The target is a Bacteroidaceae ribbon-helix-helix domain protein, the antitoxin component of a toxin-antitoxin system. Its sequence, possibly a single domain, is: MAKIIEYKTLKKRIVRAISKGNHSTKYIIEAVECELQYRDFCRAIAELQCEGIVSYSDELEGYYLTK

The starting design is a 94-residue minibinder: GKTTILITDANGKSMVGEYDEKKKTLTIKVFDKNKKETSEEVRLSDETAKKIDEFVEKAAEKAKKSDELVRLDMTVELDGKLLRIDLALAHKAQ

Backbone model:
């Protein structure tokens, strides 16, 4: 679905997708269905990390929930 | 034009990059815990800019050949630091 997701909802869906085991940016974007909002996705990931909610893992080649 | 990329430094910190092909600049946007954005524009060497241009072109070509989301990453060196650059493109409405 190519509908624009409200930014606060986008951030929540990203966290949910990661909690379900989607770690790479590709899998997260596909699970959230935010392909048309890559700029918003990049900002959301950076903000979530600065908030201490997600972290990047070289081993997973993707993001995981920090706690 | 400009291309949005996701940048991850050696410590795993993620930042938003805006690559400007014509200016050969990368604007790095950093966010704090209060969601305030700061940014810094970095001028790239011709070698680094060429690597990013080739990376973006490769991603765009792959996106034309696939209905799936194309994700590519590479490592670049800026000021002696290694940065991972991530780009995702979709073939939708292009």
């Amino acid at each position: 679905m190519a509908k624009i997701i409200e930014y606060k909802t986008l951030k929540k869906r990203i966290v949910r997708a990661i909690s379900k085991g989607n770690h790479s940016t590709k899998y997260i974007i596909e699970a959230v269905e935010c392909e048309l909002q890559y700029r918003d996705f990049c900002r959301a990931i950076a903000e979530l990390q600065c908030e201490g909610i997600v972290s990047y893992s070289d081993e997973l080649e993707g993001y995981y929930l920090t706690k | 034009g400009k291309t949005t990329i996701l940048i991850t430094d050696a410590n795993g910190k993620s930042m938003v990059g805006e690559y400007d092909e014509k200016k050969k600049t990368l604007t790095i946007k950093v966010f704090d815990k209060n969601k305030k954005e700061t940014s810094e524009e970095v001028r790239l060497s011709d070698e680094t800019a060429k690597k990013i241009d080739e990376f973006v072109e490769k991603a765009a070509e792959k996106a034309k050949k696939s209905d799936e989301l194309v994700r590519l990453d590479m490592t670049v060196e800026l000021d002696g630091k290694l940065l991972r650059i991530d780009l995702a493109l979709a073939h939708k409405a292009q």

The site is mostly helical. The target offers Y38, C42, I45 and A46 for packing, alongside polar Q49 and charged R39, R43 and E47. Its T25, K26, I29, E30 and E35 form another patch, and its strands contribute Y56 and Y63. The binder meets this surface mainly with its own strands.

All structures and binding effects here are computed, not measured, and may be mistaken. Each trial mutates the parent sequence, meaning the best design so far.

What does M15V do in the binder's second strand?

Prediction: It is expected to hurt. Methionine and valine both only graze target A46, but elsewhere binder E18 loses its salt bridge to target R39, and binder L69 stops resting against target K26. The shorter, branched side chain may act indirectly by shifting how the sheet sits.

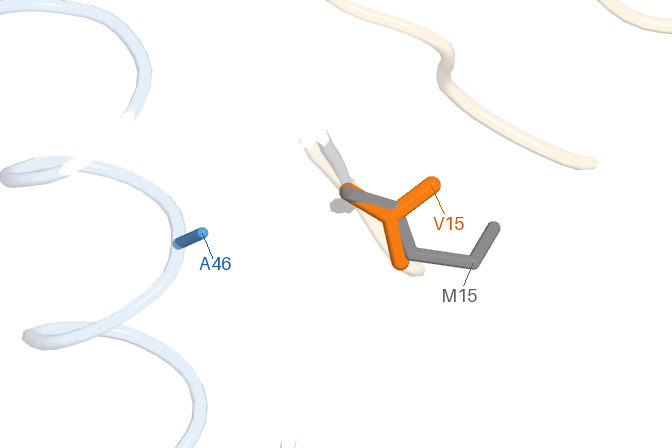
M15V beside target A46, with the old side chain gray, the new one orange and target residues blue. Dashes in these pictures mark polar contacts in a single prediction; a bond that most other predictions lack is treated as absent in the text.

How does E18Q, on the same strand, affect binding?

Prediction: The predicted effect is strongly negative. Binder E18 forms a salt bridge with target R39, whereas the mutant cannot be placed reliably on the target. Glutamine has a similar size but no charge, suggesting that the charge is what matters.

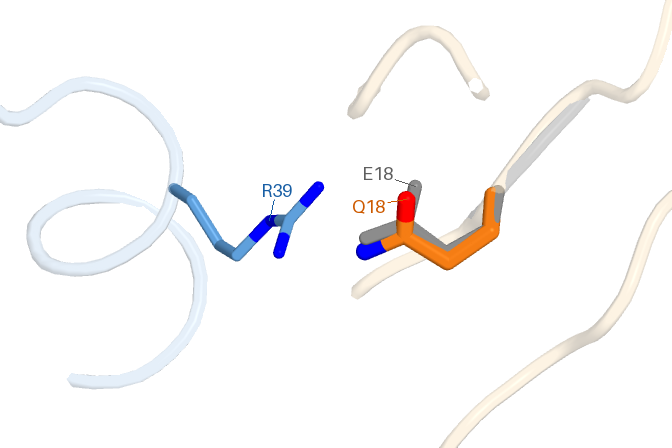
E18Q overlaid on the parent's pose, with target R39.

What happens with F31E/A88I, in the third and sixth strands?

Prediction: Predicted affinity is much lower, and the binding pose is uncertain. In the parent sequence, F31 lies against target R43, A46 and E47, and A88 against target Y38. Glutamate removes a broad ring and could repel target E47, while isoleucine could crowd the tyrosine. Either or both may be responsible.

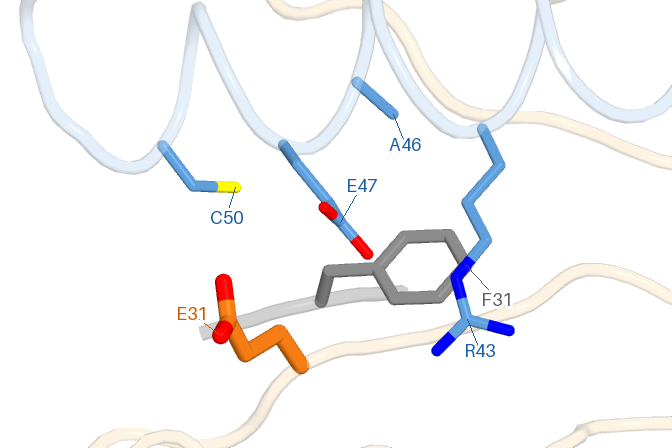
F31E overlaid on the parent's pose, with target R43, A46, E47 and C50.

Does R84K, in the sixth strand, help or hurt?

Prediction: It is expected to help. Lysine keeps arginine's positive charge and its hydrogen bond to target Y56, and nearby binder D86 gains a hydrogen bond to target Y38. The slimmer side chain may let this strand settle more comfortably. R84K joins the parent sequence.

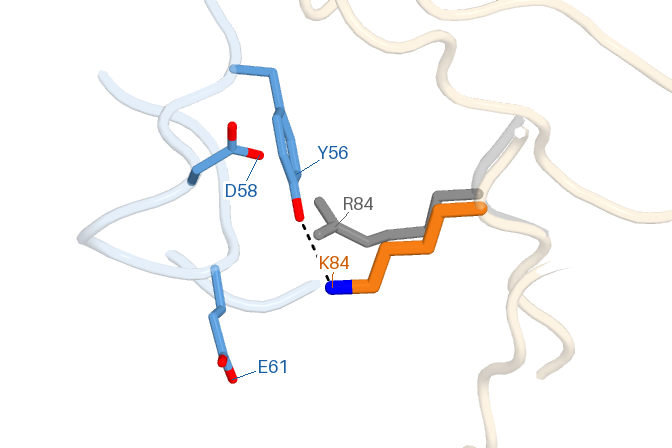
R84K with target Y56, D58 and E61.

What follows from D32V in the third strand?

Prediction: It is predicted to impair binding severely. Binder D32 only brushes target C50, yet the mutant has no dependable pose, so the contacts do not explain the result. Aspartate might support the binder's local shape in a way that nonpolar valine cannot.

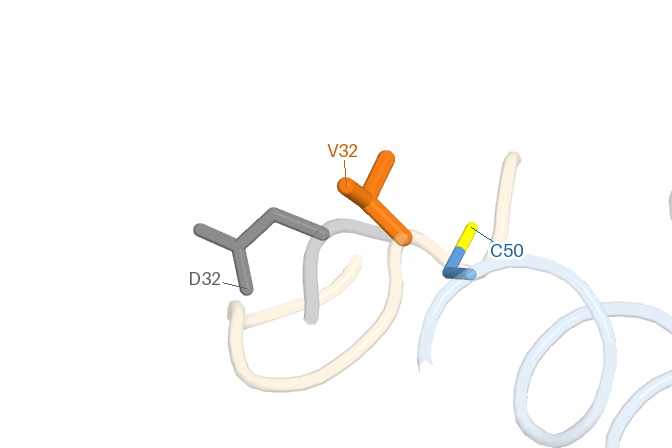
D32V overlaid on the parent's pose, with target C50.

How does E18V fare in the second strand?

Prediction: Predicted affinity is far lower, with no clear placement on the target. Valine cannot reproduce the salt bridge from binder E18 to target R39. Since polar glutamine also fares poorly, the likely common cause is the missing negative charge.

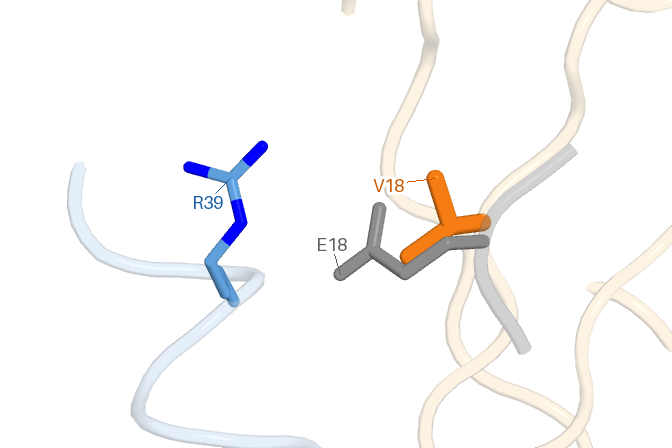
E18V overlaid on the parent's pose, with target R39.

What is the effect of D86Y in the sixth strand?

Prediction: It is expected to hurt greatly. Binder D86 nestles against target T25 and hydrogen bonds to both T25 and Y38, including a backbone bond to the latter. The mutant's pose is unresolved. A bulky ring probably cannot fit where the compact carboxylate makes these polar contacts.

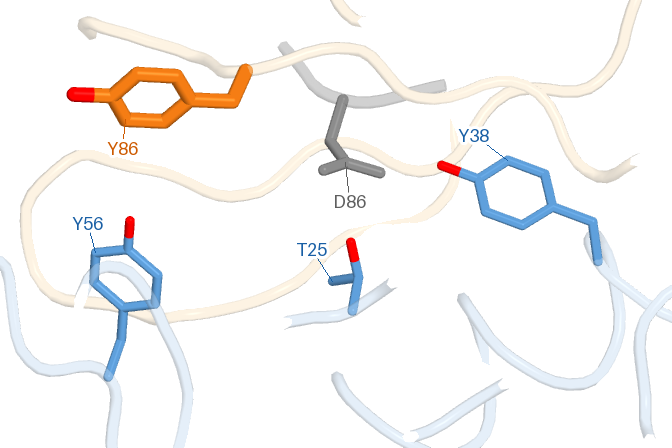
D86Y overlaid on the parent's pose, with target T25, Y38 and Y56.

What does L6M do in the first strand?

Prediction: The predicted effect is large and negative. Leucine fits against target C42, I45 and Y63; methionine keeps C42 and I45 but trades Y63 for F41. Binder D86 also loses its packing with target T25 and a hydrogen bond to target Y38. Leucine and methionine are both hydrophobic, so the branched shape seems to matter.

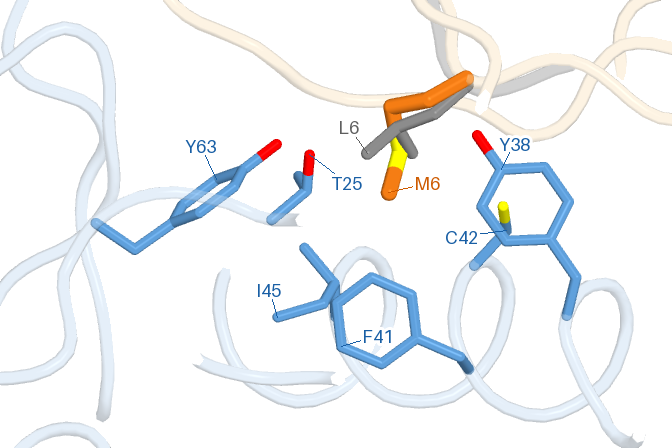
L6M with target T25, Y38, F41, C42, I45 and Y63.

How does F31Y/K84Y, placing tyrosines in the third and sixth strands, turn out?

Prediction: The pair is predicted to impair binding sharply, leaving no trustworthy pose. Binder position 31 gains a hydroxyl on the ring that covers target R43, A46 and E47. Position 84 swaps a flexible amine, hydrogen bonded to target Y56, for a rigid ring. This trial cannot separate the two effects.

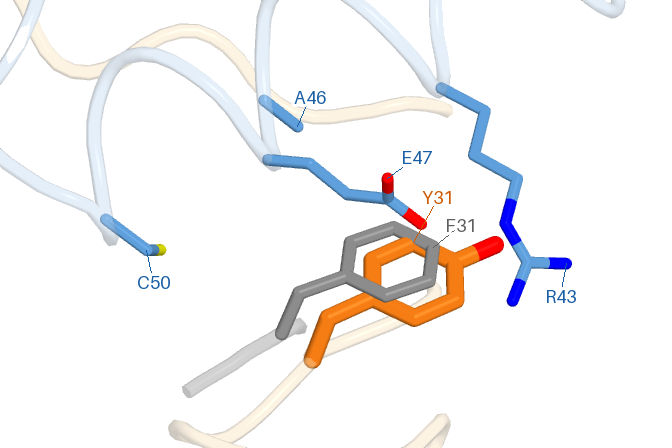
F31Y overlaid on the parent's pose, with target R43, A46, E47 and C50.

What about T8L/R71K, in the first and fifth strands?

Prediction: Predicted affinity is about the same. Binder position 8 still touches target Y56, and position 71, still positive, stays against target K26. Binder S14 gains contact with target A46 and a hydrogen bond to target Q49, without evident net benefit. Neither mutation is kept.

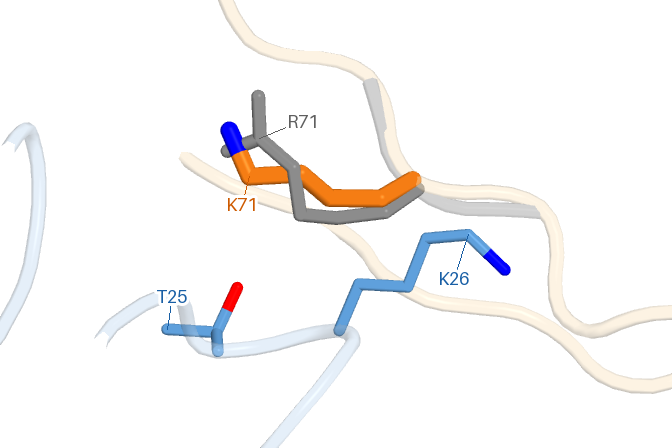
R71K with target T25 and K26.

What does R71Q do in the fifth strand?

Prediction: It is predicted to improve binding. Glutamine lies against target K26 as arginine does, and removing a positive charge beside that lysine plausibly eases repulsion. The other changes do not explain the gain: binder K29 approaches the like-charged target R39, and binder L69 loses a backbone hydrogen bond to target K26. R71Q is carried forward.

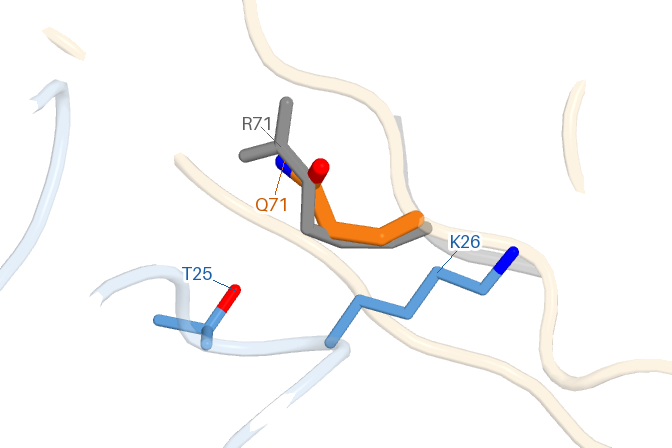
R71Q with target T25 and K26.

How does K35G, in the fourth strand, affect the design?

Prediction: The predicted effect is roughly neutral. Binder K35 forms a salt bridge with target E51 but also sits near the positive target K11. Glycine gives up both and only skims target R43 and E47, so the lost attraction and repulsion may cancel. The parent sequence keeps K35.

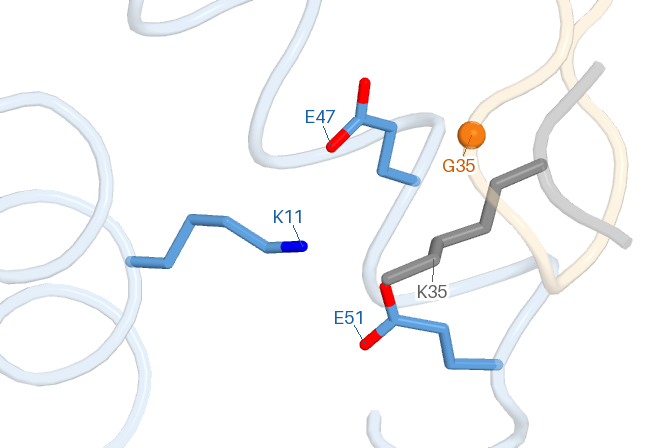
K35G with target K11, E47 and E51.

What comes of the loop mutation L69E?

Prediction: It is expected to hurt substantially. Leucine spreads across target K26, I29, E30 and E35. Glutamate retains only the packing with E35 and brings its negative charge near both E30 and E35. Repulsion and lost nonpolar contact probably outweigh the new hydrogen bonds from binder Q71 to target T25 and the target's K26 backbone.

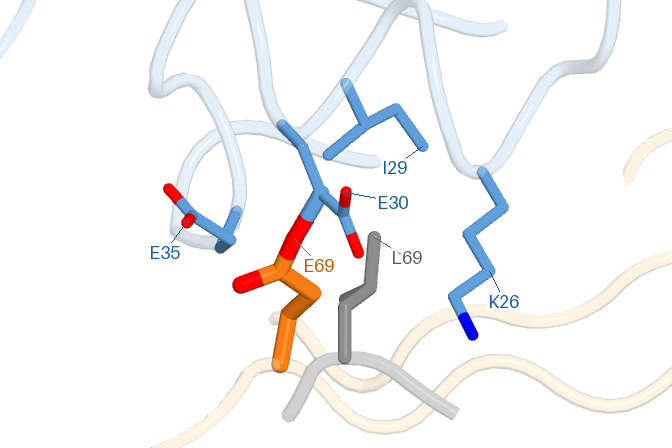
L69E with target K26, I29, E30 and E35.

Does L87Q, in the sixth strand, help or hurt?

Prediction: Predicted affinity is much lower. Binder L87 leans on target Y38, while the glutamine variant finds no convincing pose. A polar amide may be a poor partner for that ring, or may unsettle the binder's own fold.

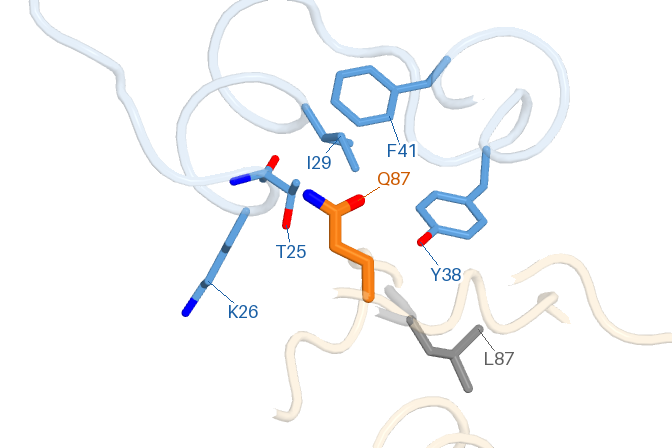
L87Q overlaid on the parent's pose, with target T25, K26, I29, Y38 and F41.

What happens with G12I in the second strand?

Prediction: The predicted effect is strongly negative. Binder G12 makes a backbone hydrogen bond with target Q49, and with isoleucine the arrangement of the complex becomes uncertain. Glycine permits close approaches and unusual backbone angles, either of which a large branched side chain could prevent.

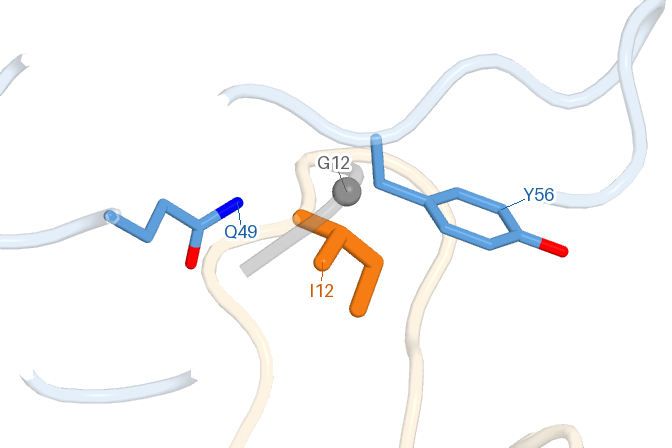
G12I overlaid on the parent's pose, with target Q49 and Y56.

How does F31Y/K92Y, in the third strand and a loop, turn out?

Prediction: Predicted affinity is higher. Binder Y31 preserves phenylalanine's contacts with target R43, A46 and E47. Binder Y92 lightly touches target L36, where lysine has no steady partner, and binder L69 regains its backbone hydrogen bond to target K26. Neither mutation can be credited alone, although the tolerance of Y31 here points to K84Y as the likelier problem in the earlier pairing. Both F31Y and K92Y enter the parent sequence.

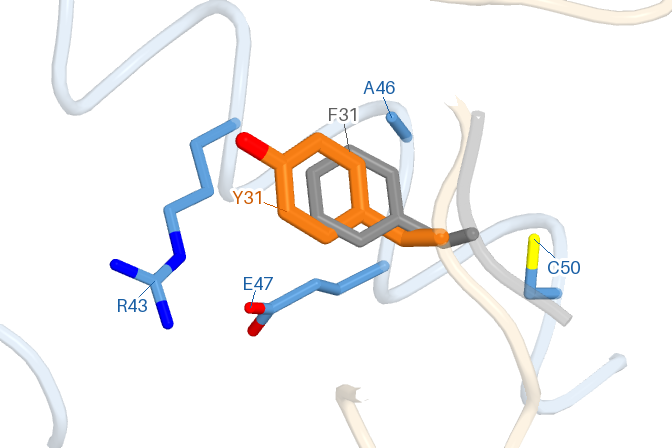
F31Y with target R43, A46, E47 and C50.

What is the effect of T8N/A88V, in the first and sixth strands?

Prediction: The pair is predicted to impair binding greatly, and no reliable pose emerges. Binder T8 normally rests on target Y56, and binder A88 on target Y38. Asparagine may pack less well, or valine may be too large. Crowding would also fit the trial containing A88I, but neither trial isolates position 88.

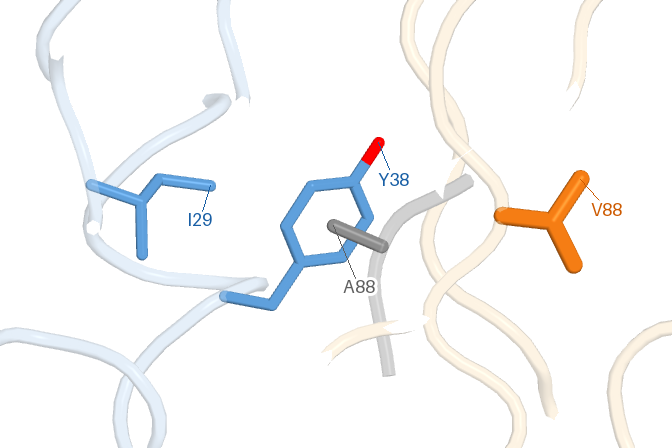
A88V overlaid on the parent's pose, with target I29 and Y38.

The best design carries F31Y/R71Q/R84K/K92Y. Its interface is modelled with confidence, and its predicted affinity is much higher than that of the start: GKTTILITDANGKSMVGEYDEKKKTLTIKVYDKNKKETSEEVRLSDETAKKIDEFVEKAAEKAKKSDELVQLDMTVELDGKLLKIDLALAHYAQ

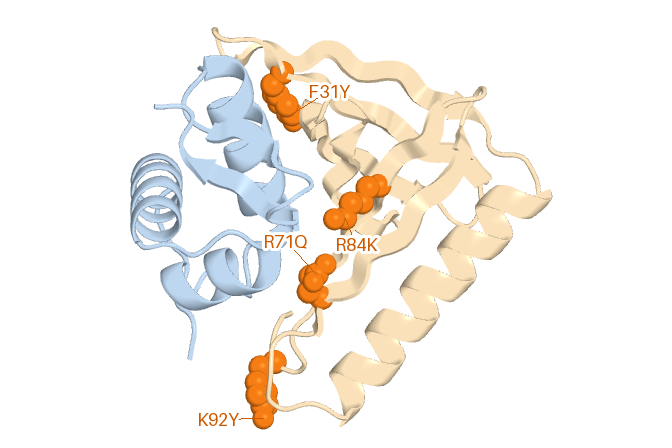
The final complex, with the target pale blue, the binder pale orange and side chains that differ from the start as orange spheres.

Against this target, the predictions favor a sheet with closely fitted side chains. Binder position 6 suits leucine against target C42, I45 and Y63, with binder T4 and V16 also covering C42. Position 31 suits an aromatic ring over target R43, A46 and E47. Leucine is favored at 69, against the target's K26, I29, E30 and E35, and also at 87. Small residues appear to belong at 12, by target Q49, and less certainly at 88, by target Y38.

Among polar contacts, the predictions favor binder E18 paired with target R39, binder D86 hydrogen bonded to target T25 and Y38, lysine at 84 reaching target Y56, and neutral glutamine at 71 beside target K26. Binder position 35 seems more forgiving. They argue against removing the binder's charge at 18, putting an acid at 69 near the target's glutamates, or adding bulk at 12 or 86. They also disfavor methionine at 6, glutamine at 87, and valine at 15 or 32, even though those last positions scarcely reach the target.